Interviewer: A tyrosine flanked by arginines marks this site on a MerR family transcriptional regulator from Nocardia xishanensis.

The target: MLEVNSRPAPEPDRSDFQTGLSIAEAARRTGVSVHTLRYYERAGLVVSAVGRTAAGRRRYQQLDLDWITICTKLRATGMPIRTIRRFAELISAGDGNEQERLALLEAHRADVTAKLTETQKNLELIDHKIDVYRSWLATGDASQLWAPRREAEAR

The starting minibinder: SDEIEALVEQAFDLLDRALAVLEESGGKFNDELEVILERLLPLFETGGKEPLSEAEIERIRGEVDIIRDMLEDVEERAQ

Designer: That is target Y39, which faces the binder's first and second helices. Every structure, gain, loss and tie here is computed, not measured.

Interviewer: Binder F12 touches target R38 and R42, L22 touches target R82 and R85, and E45 bonds to target T36 and R75. How would F12I+L22V+E45D fare?

Designer: Likely worse than the start, our baseline. D45 keeps those bonds, but I12 and V22 largely lose contact, so reduced packing may be responsible.

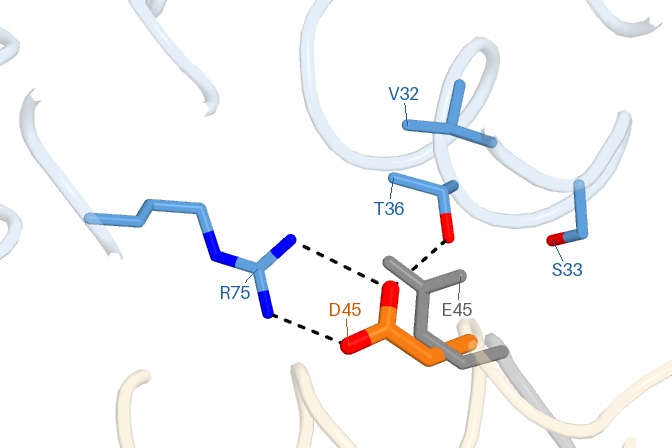
E45D near target T36 and R75, with the old side chain gray, the new orange and target residues blue. Dashes in these pictures mark polar contacts in a single prediction; the text goes by what most predictions agree on, which may be fewer bonds.

Interviewer: Binder L19 rests on target A43, and E45 pairs with target R75. What do you predict for L19I+E45H?

Designer: Complex formation should be about the same, and the baseline stays. I19 keeps its contact while H45 loses the salt bridge, suggesting that bridge is dispensable here.

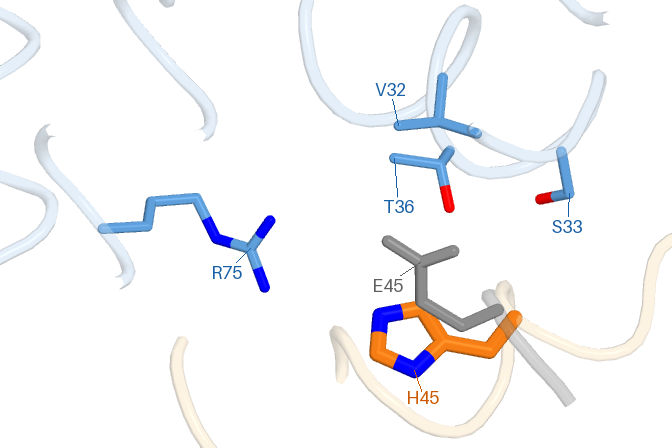
E45H near target S33, T36 and R75.

Interviewer: Binder L15 lies against target Y39 and R42. Could L15Y+L19D+E45Y weaken the interaction?

Designer: Yes, it is predicted to weaken it greatly. No reliable binding arrangement emerges, leaving each mutation's role unclear.

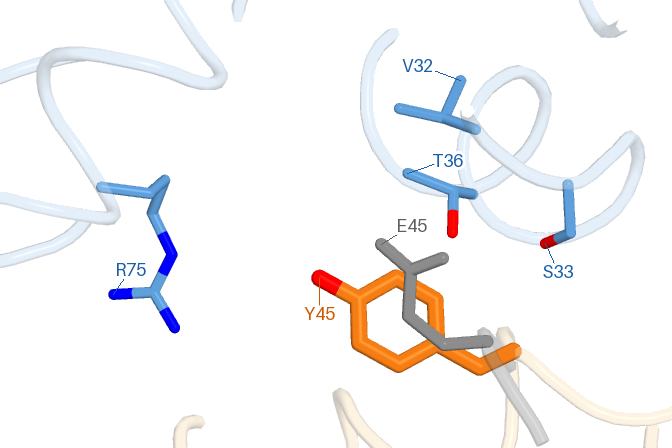
E45Y beside target T36 and R75.

Interviewer: Binder N30's backbone bonds to target R82, and G47 grazes target H35. Does L15W+N30E+G47L hold on as well?

Designer: No, it is predicted to hold far less well. Its placement is uncertain, though tryptophan may crowd the space leucine fills.

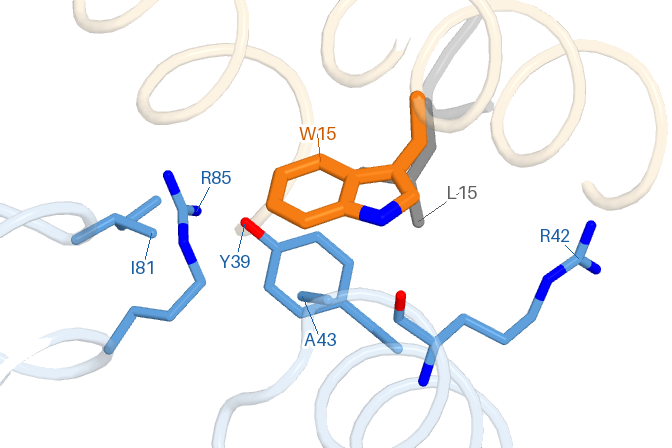
L15W among target Y39, R42 and A43.

Interviewer: How would L15Y+E45L fare, replacing partners of target Y39 and R75?

Designer: Likely far worse, with no dependable model of the complex. Extra bulk at 15 combined with lost polar bonds at 45 could explain it.

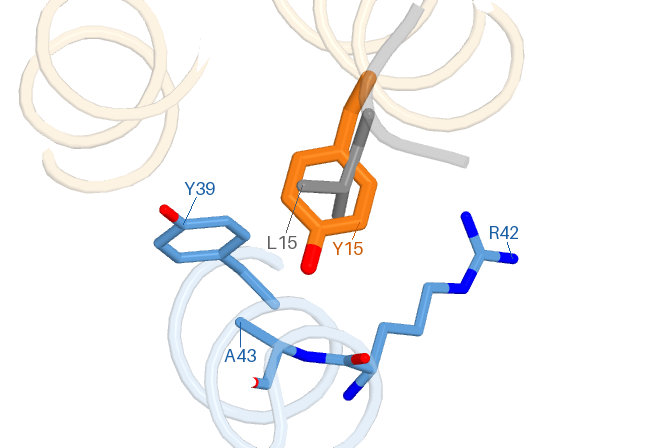
L15Y beside target Y39, R42 and A43.

Interviewer: Binder L37 touches target I81, and its backbone bonds to target Y39. What is the prediction for L15Y+N30Q+L37A?

Designer: Complex formation is predicted to be disfavoured. Y15 still packs, but Q30 leaves target R82 and A37 no longer reaches target I81, which may loosen that end.

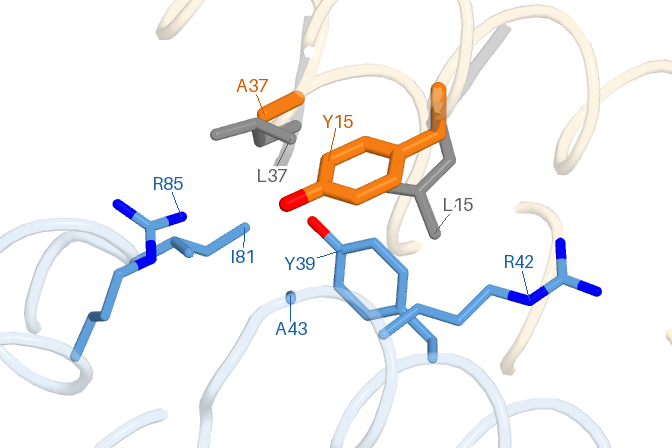
L15Y+L37A near target Y39, R42 and I81.

Interviewer: Binder F12 covers target R38 and R42, while E38 brushes target P80 and I81. Could F12L+E38D weaken binding?

Designer: Yes, it is expected to. L12 only skims target R42. A broad aromatic ring probably suits the flat arginine groups better, though this trial doesn't isolate it.

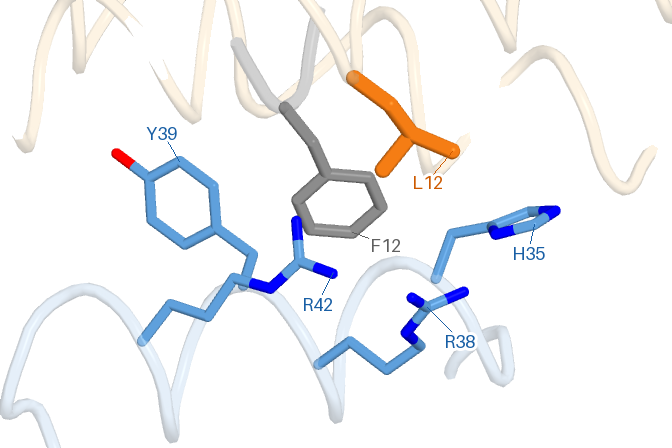
F12L near target R38 and R42.

Interviewer: Binder L37, L41 and E45 line the second helix, facing target I81, Y39 and R75. Does L37K+L41M+E45I hold on as well as the baseline?

Designer: No, far less well in the prediction, and without a trustworthy fit. Adding lysine and removing glutamate may be costly against so many arginines.

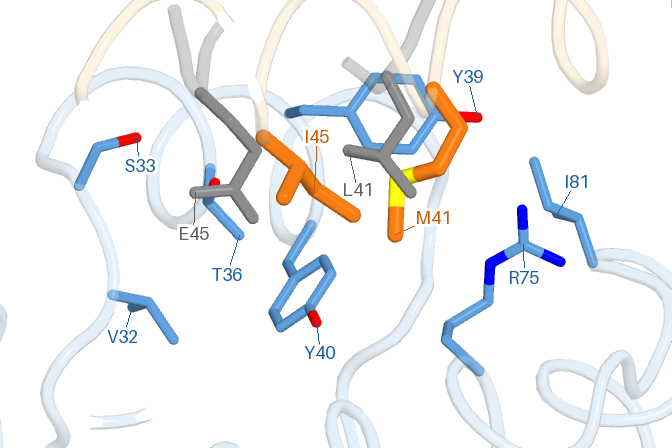
L41M+E45I near target T36, Y39 and R75.

Interviewer: Binder V8 meets target H35, and L41 meets target Y39 and R75. How would V8A+L41A fare?

Designer: Likely worse. Both alanines still make contact, but A41 loses target R75, perhaps being too short.

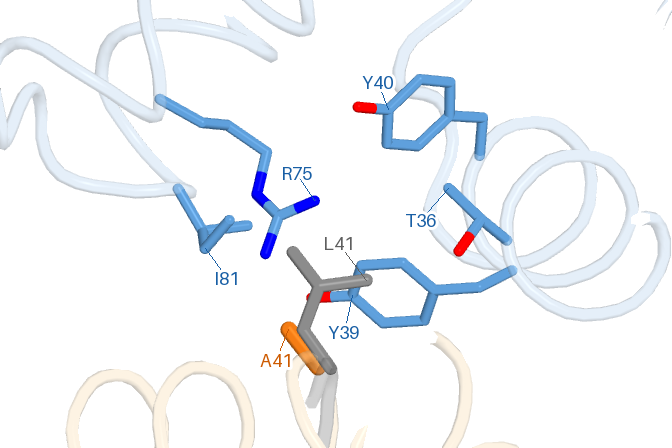
L41A near target Y39 and R75.

Interviewer: On the first helix, binder V8 leans on target H35 and E23 just reaches target R85. What do you predict for V8S+E23W?

Designer: Complex formation is predicted to be strongly disfavoured. The binder cannot be placed reliably, so contacts offer no explanation. Serine may be too small and polar to cover the histidine ring, and tryptophan removes a negative charge near an arginine.

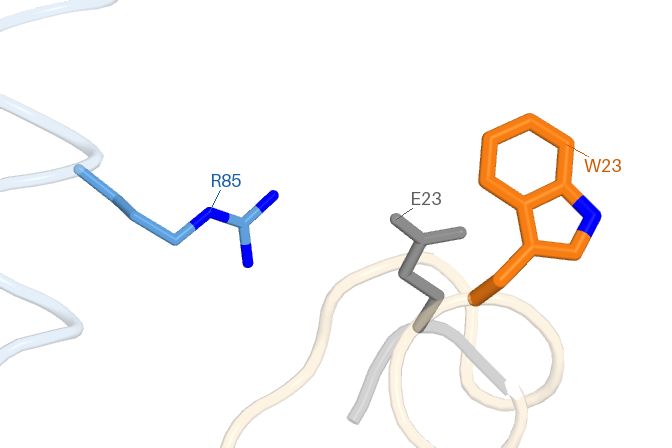
E23W beside target R85.

Interviewer: Binder F12, L22 and L41 each lie against target arginines. Could F12Y+L22M+L41F weaken the interaction?

Designer: Yes, weakening is predicted. Yet Y12 adds a hydrogen bond to target H35, and F41 spreads onto target T36 and Y40. M22 loses most of its packing, which may outweigh those additions, or the larger rings may fit awkwardly.

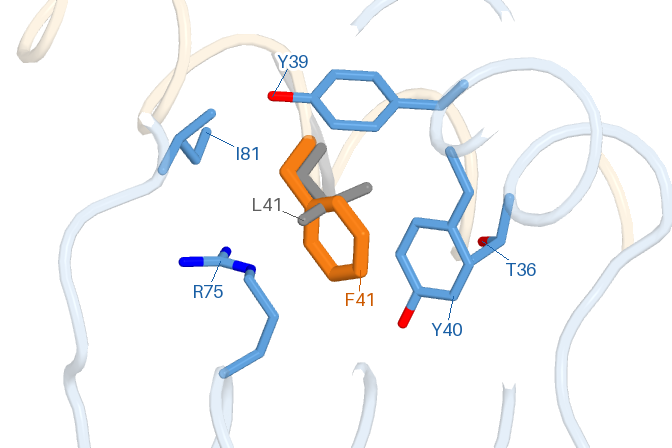
L41F among target T36, Y39, Y40 and R75.

Interviewer: Binder F44 sits against target H35 and Y39, its backbone bonded to target S33. Does E23R+F44Y still hold on as well?

Designer: Yes, about as well in the prediction, so the baseline stays. Y44 keeps the same contacts, suggesting room for its hydroxyl. R23 makes no lasting contact, but the glutamate had little to lose.

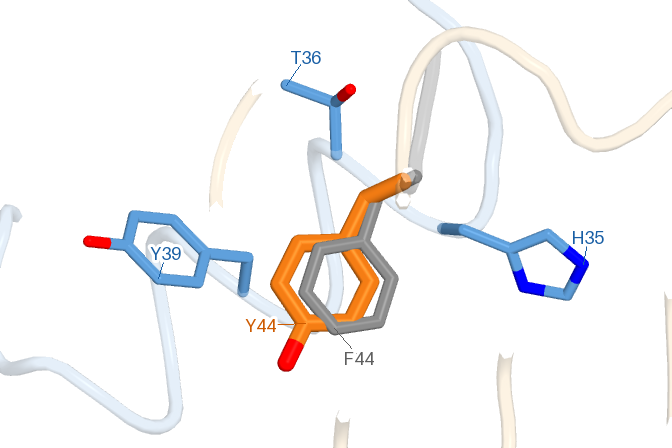
F44Y near target H35, T36 and Y39.

Interviewer: Binder F12 and L15 share target R42, and L37 touches target I81. How would F12S+L15I+L37W fare?

Designer: Likely far worse, with no convincing placement. Losing the ring at 12 while adding a large one at 37 may spoil the match between the surfaces.

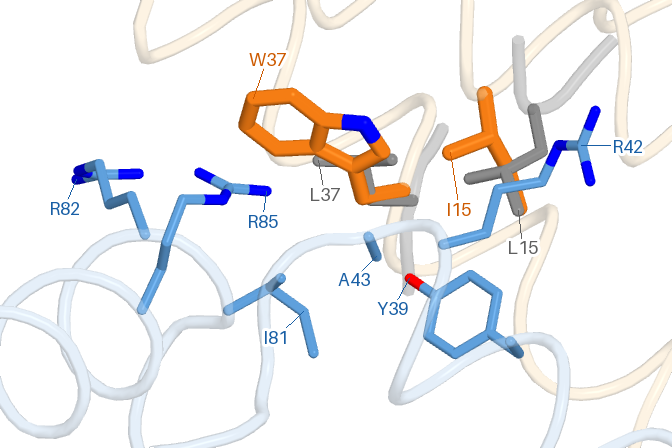
L15I+L37W near target Y39, R42 and I81.

Interviewer: Binder D16 forms a salt bridge with target R42, and L41 touches target Y39 and R75. What is the prediction for D16Y+L41Y?

Designer: Complex formation is predicted to be disfavoured. Y41 gains a hydrogen bond to target Y40, but Y16 loses touch with the target. The missing salt bridge is a plausible cause, as is extra bulk at 41.

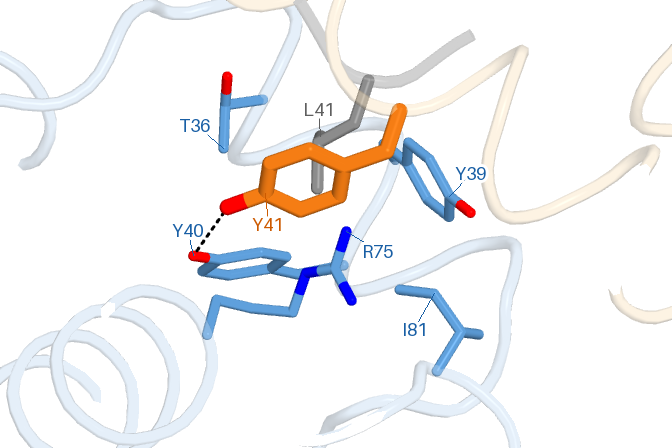
L41Y near target Y39, Y40 and R75.

Interviewer: Binder L40 grazes target Y39, while A20 on the first helix and I57 on the third have no regular target partner. Could A20D+L40V+I57V weaken the interaction?

Designer: Unlikely; it is predicted to strengthen it, and all three enter the baseline. V40 now nestles against target Y39. Binder E34 gains a salt bridge to target R85 and E38 engages target I81, though some packing on target P80 and R82 goes. Valine may allow a closer fit, and D20's charge may suit the positive surface, but neither is isolated.

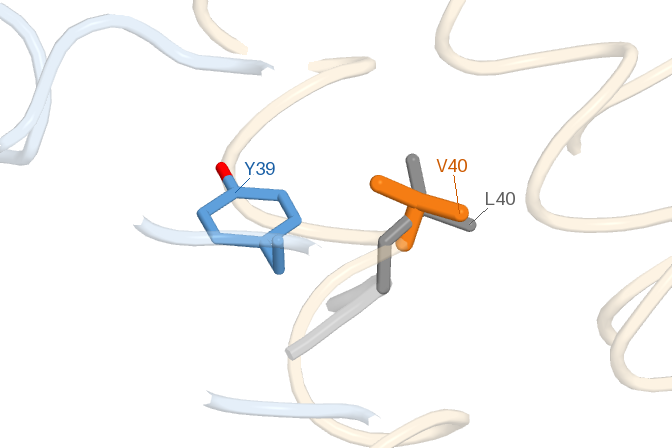
L40V beside target Y39.

Interviewer: In this baseline, binder L37 and L41 contact target Y39, and E45 pairs with target R75. Does L37M+L41K+E45L hold on as well?

Designer: No, it is expected to hold far less well, and its position is unresolved. Lysine would put a positive charge near target R75 just as the neighbouring glutamate disappears, which may cause repulsion.

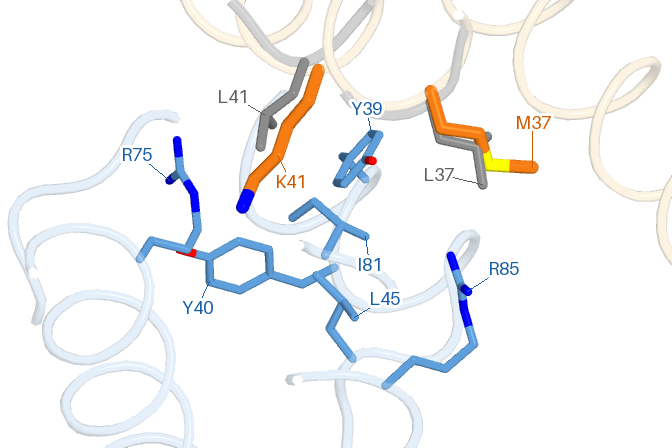
L37M+L41K laid onto the baseline's pose, near target Y39, R75 and I81.

Interviewer: Binder G47 now brushes target S33, and G62 on the third helix makes no lasting target contact. How would G47V+G62A fare?

Designer: Likely better, and both are carried forward. V47 rests on target H35, and binder E23 replaces E34 in the salt bridge to target R85. The new packing may help, and replacing flexible glycines may steady both helices.

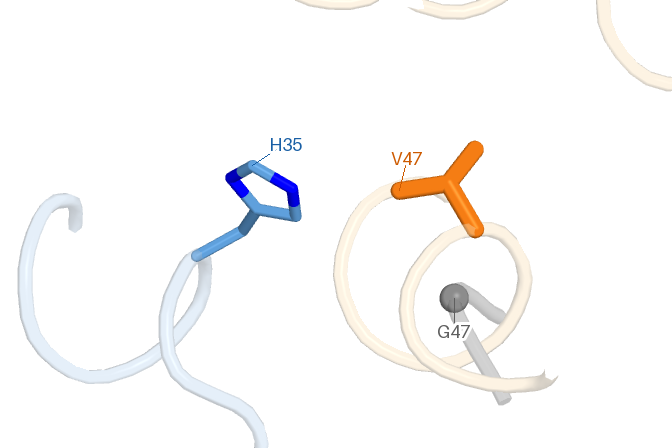
G47V beside target H35.

Interviewer: Binder V8 touches target H35, while P42 sits in the second helix without a target partner. What do you predict for V8I+P42A?

Designer: Complex formation is predicted to be favoured, so both join the baseline. I8 stays on target H35, while binder E38 picks up target I81 and L41 picks up target T36. Isoleucine may cover the histidine better, and removing proline may relieve strain in the helix.

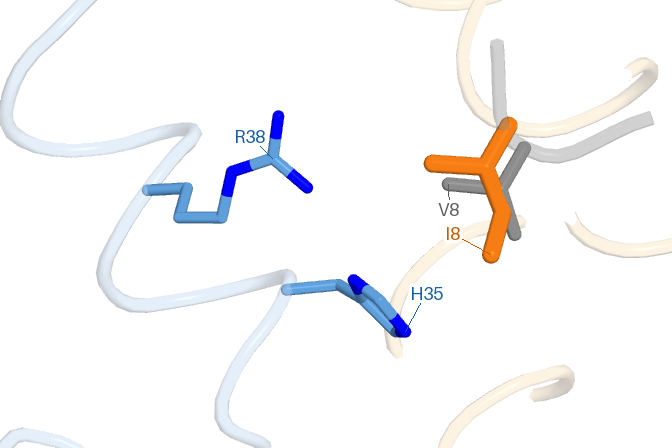
V8I near target H35 and R38.

Interviewer: Which design comes out best overall?

Designer: The one carrying V8I+A20D+L40V+P42A+G47V+I57V+G62A, predicted to be far better than the start.

Its sequence: SDEIEALIEQAFDLLDRALDVLEESGGKFNDELEVILERVLALFETVGKEPLSEAEVERIRAEVDIIRDMLEDVEERAQ

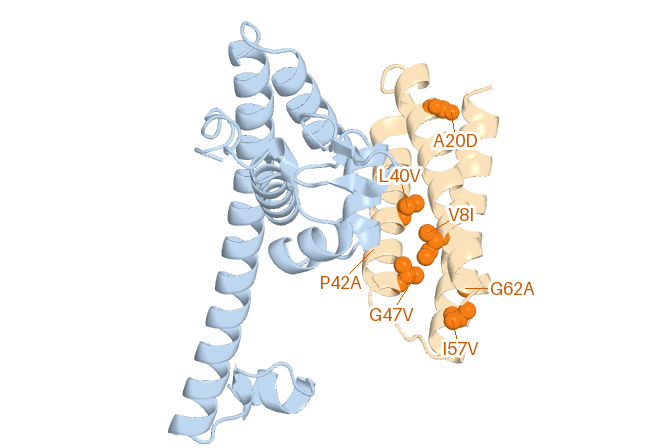
The final complex, with the target pale blue, the binder pale orange and the changed side chains as orange spheres.

Interviewer: What does this target want from a binder?

Designer: The predictions favour a nonpolar centre around target Y39, built from binder L15, L37, V40 and L41, plus phenylalanine or tyrosine at 44. Branched side chains at 8 and 47 cover target H35. Binder F12 lays a ring against target R38 and R42, while L19 and L22 meet target A43, R82 and R85.

Around that centre, they favour acids facing the arginines: binder D16 with target R42, E23 with R85, E34 with R82 and E45 with R75, although 23 and 45 each tolerate a replacement in one trial. Replacing helical glycine or proline also accompanies predicted gains.

They argue against large rings at 15 or 41, lysine at 37 or 41, and smaller side chains at 8, 12, 22, 37 or 41. Every trial combines mutations, so each of these preferences remains an inference.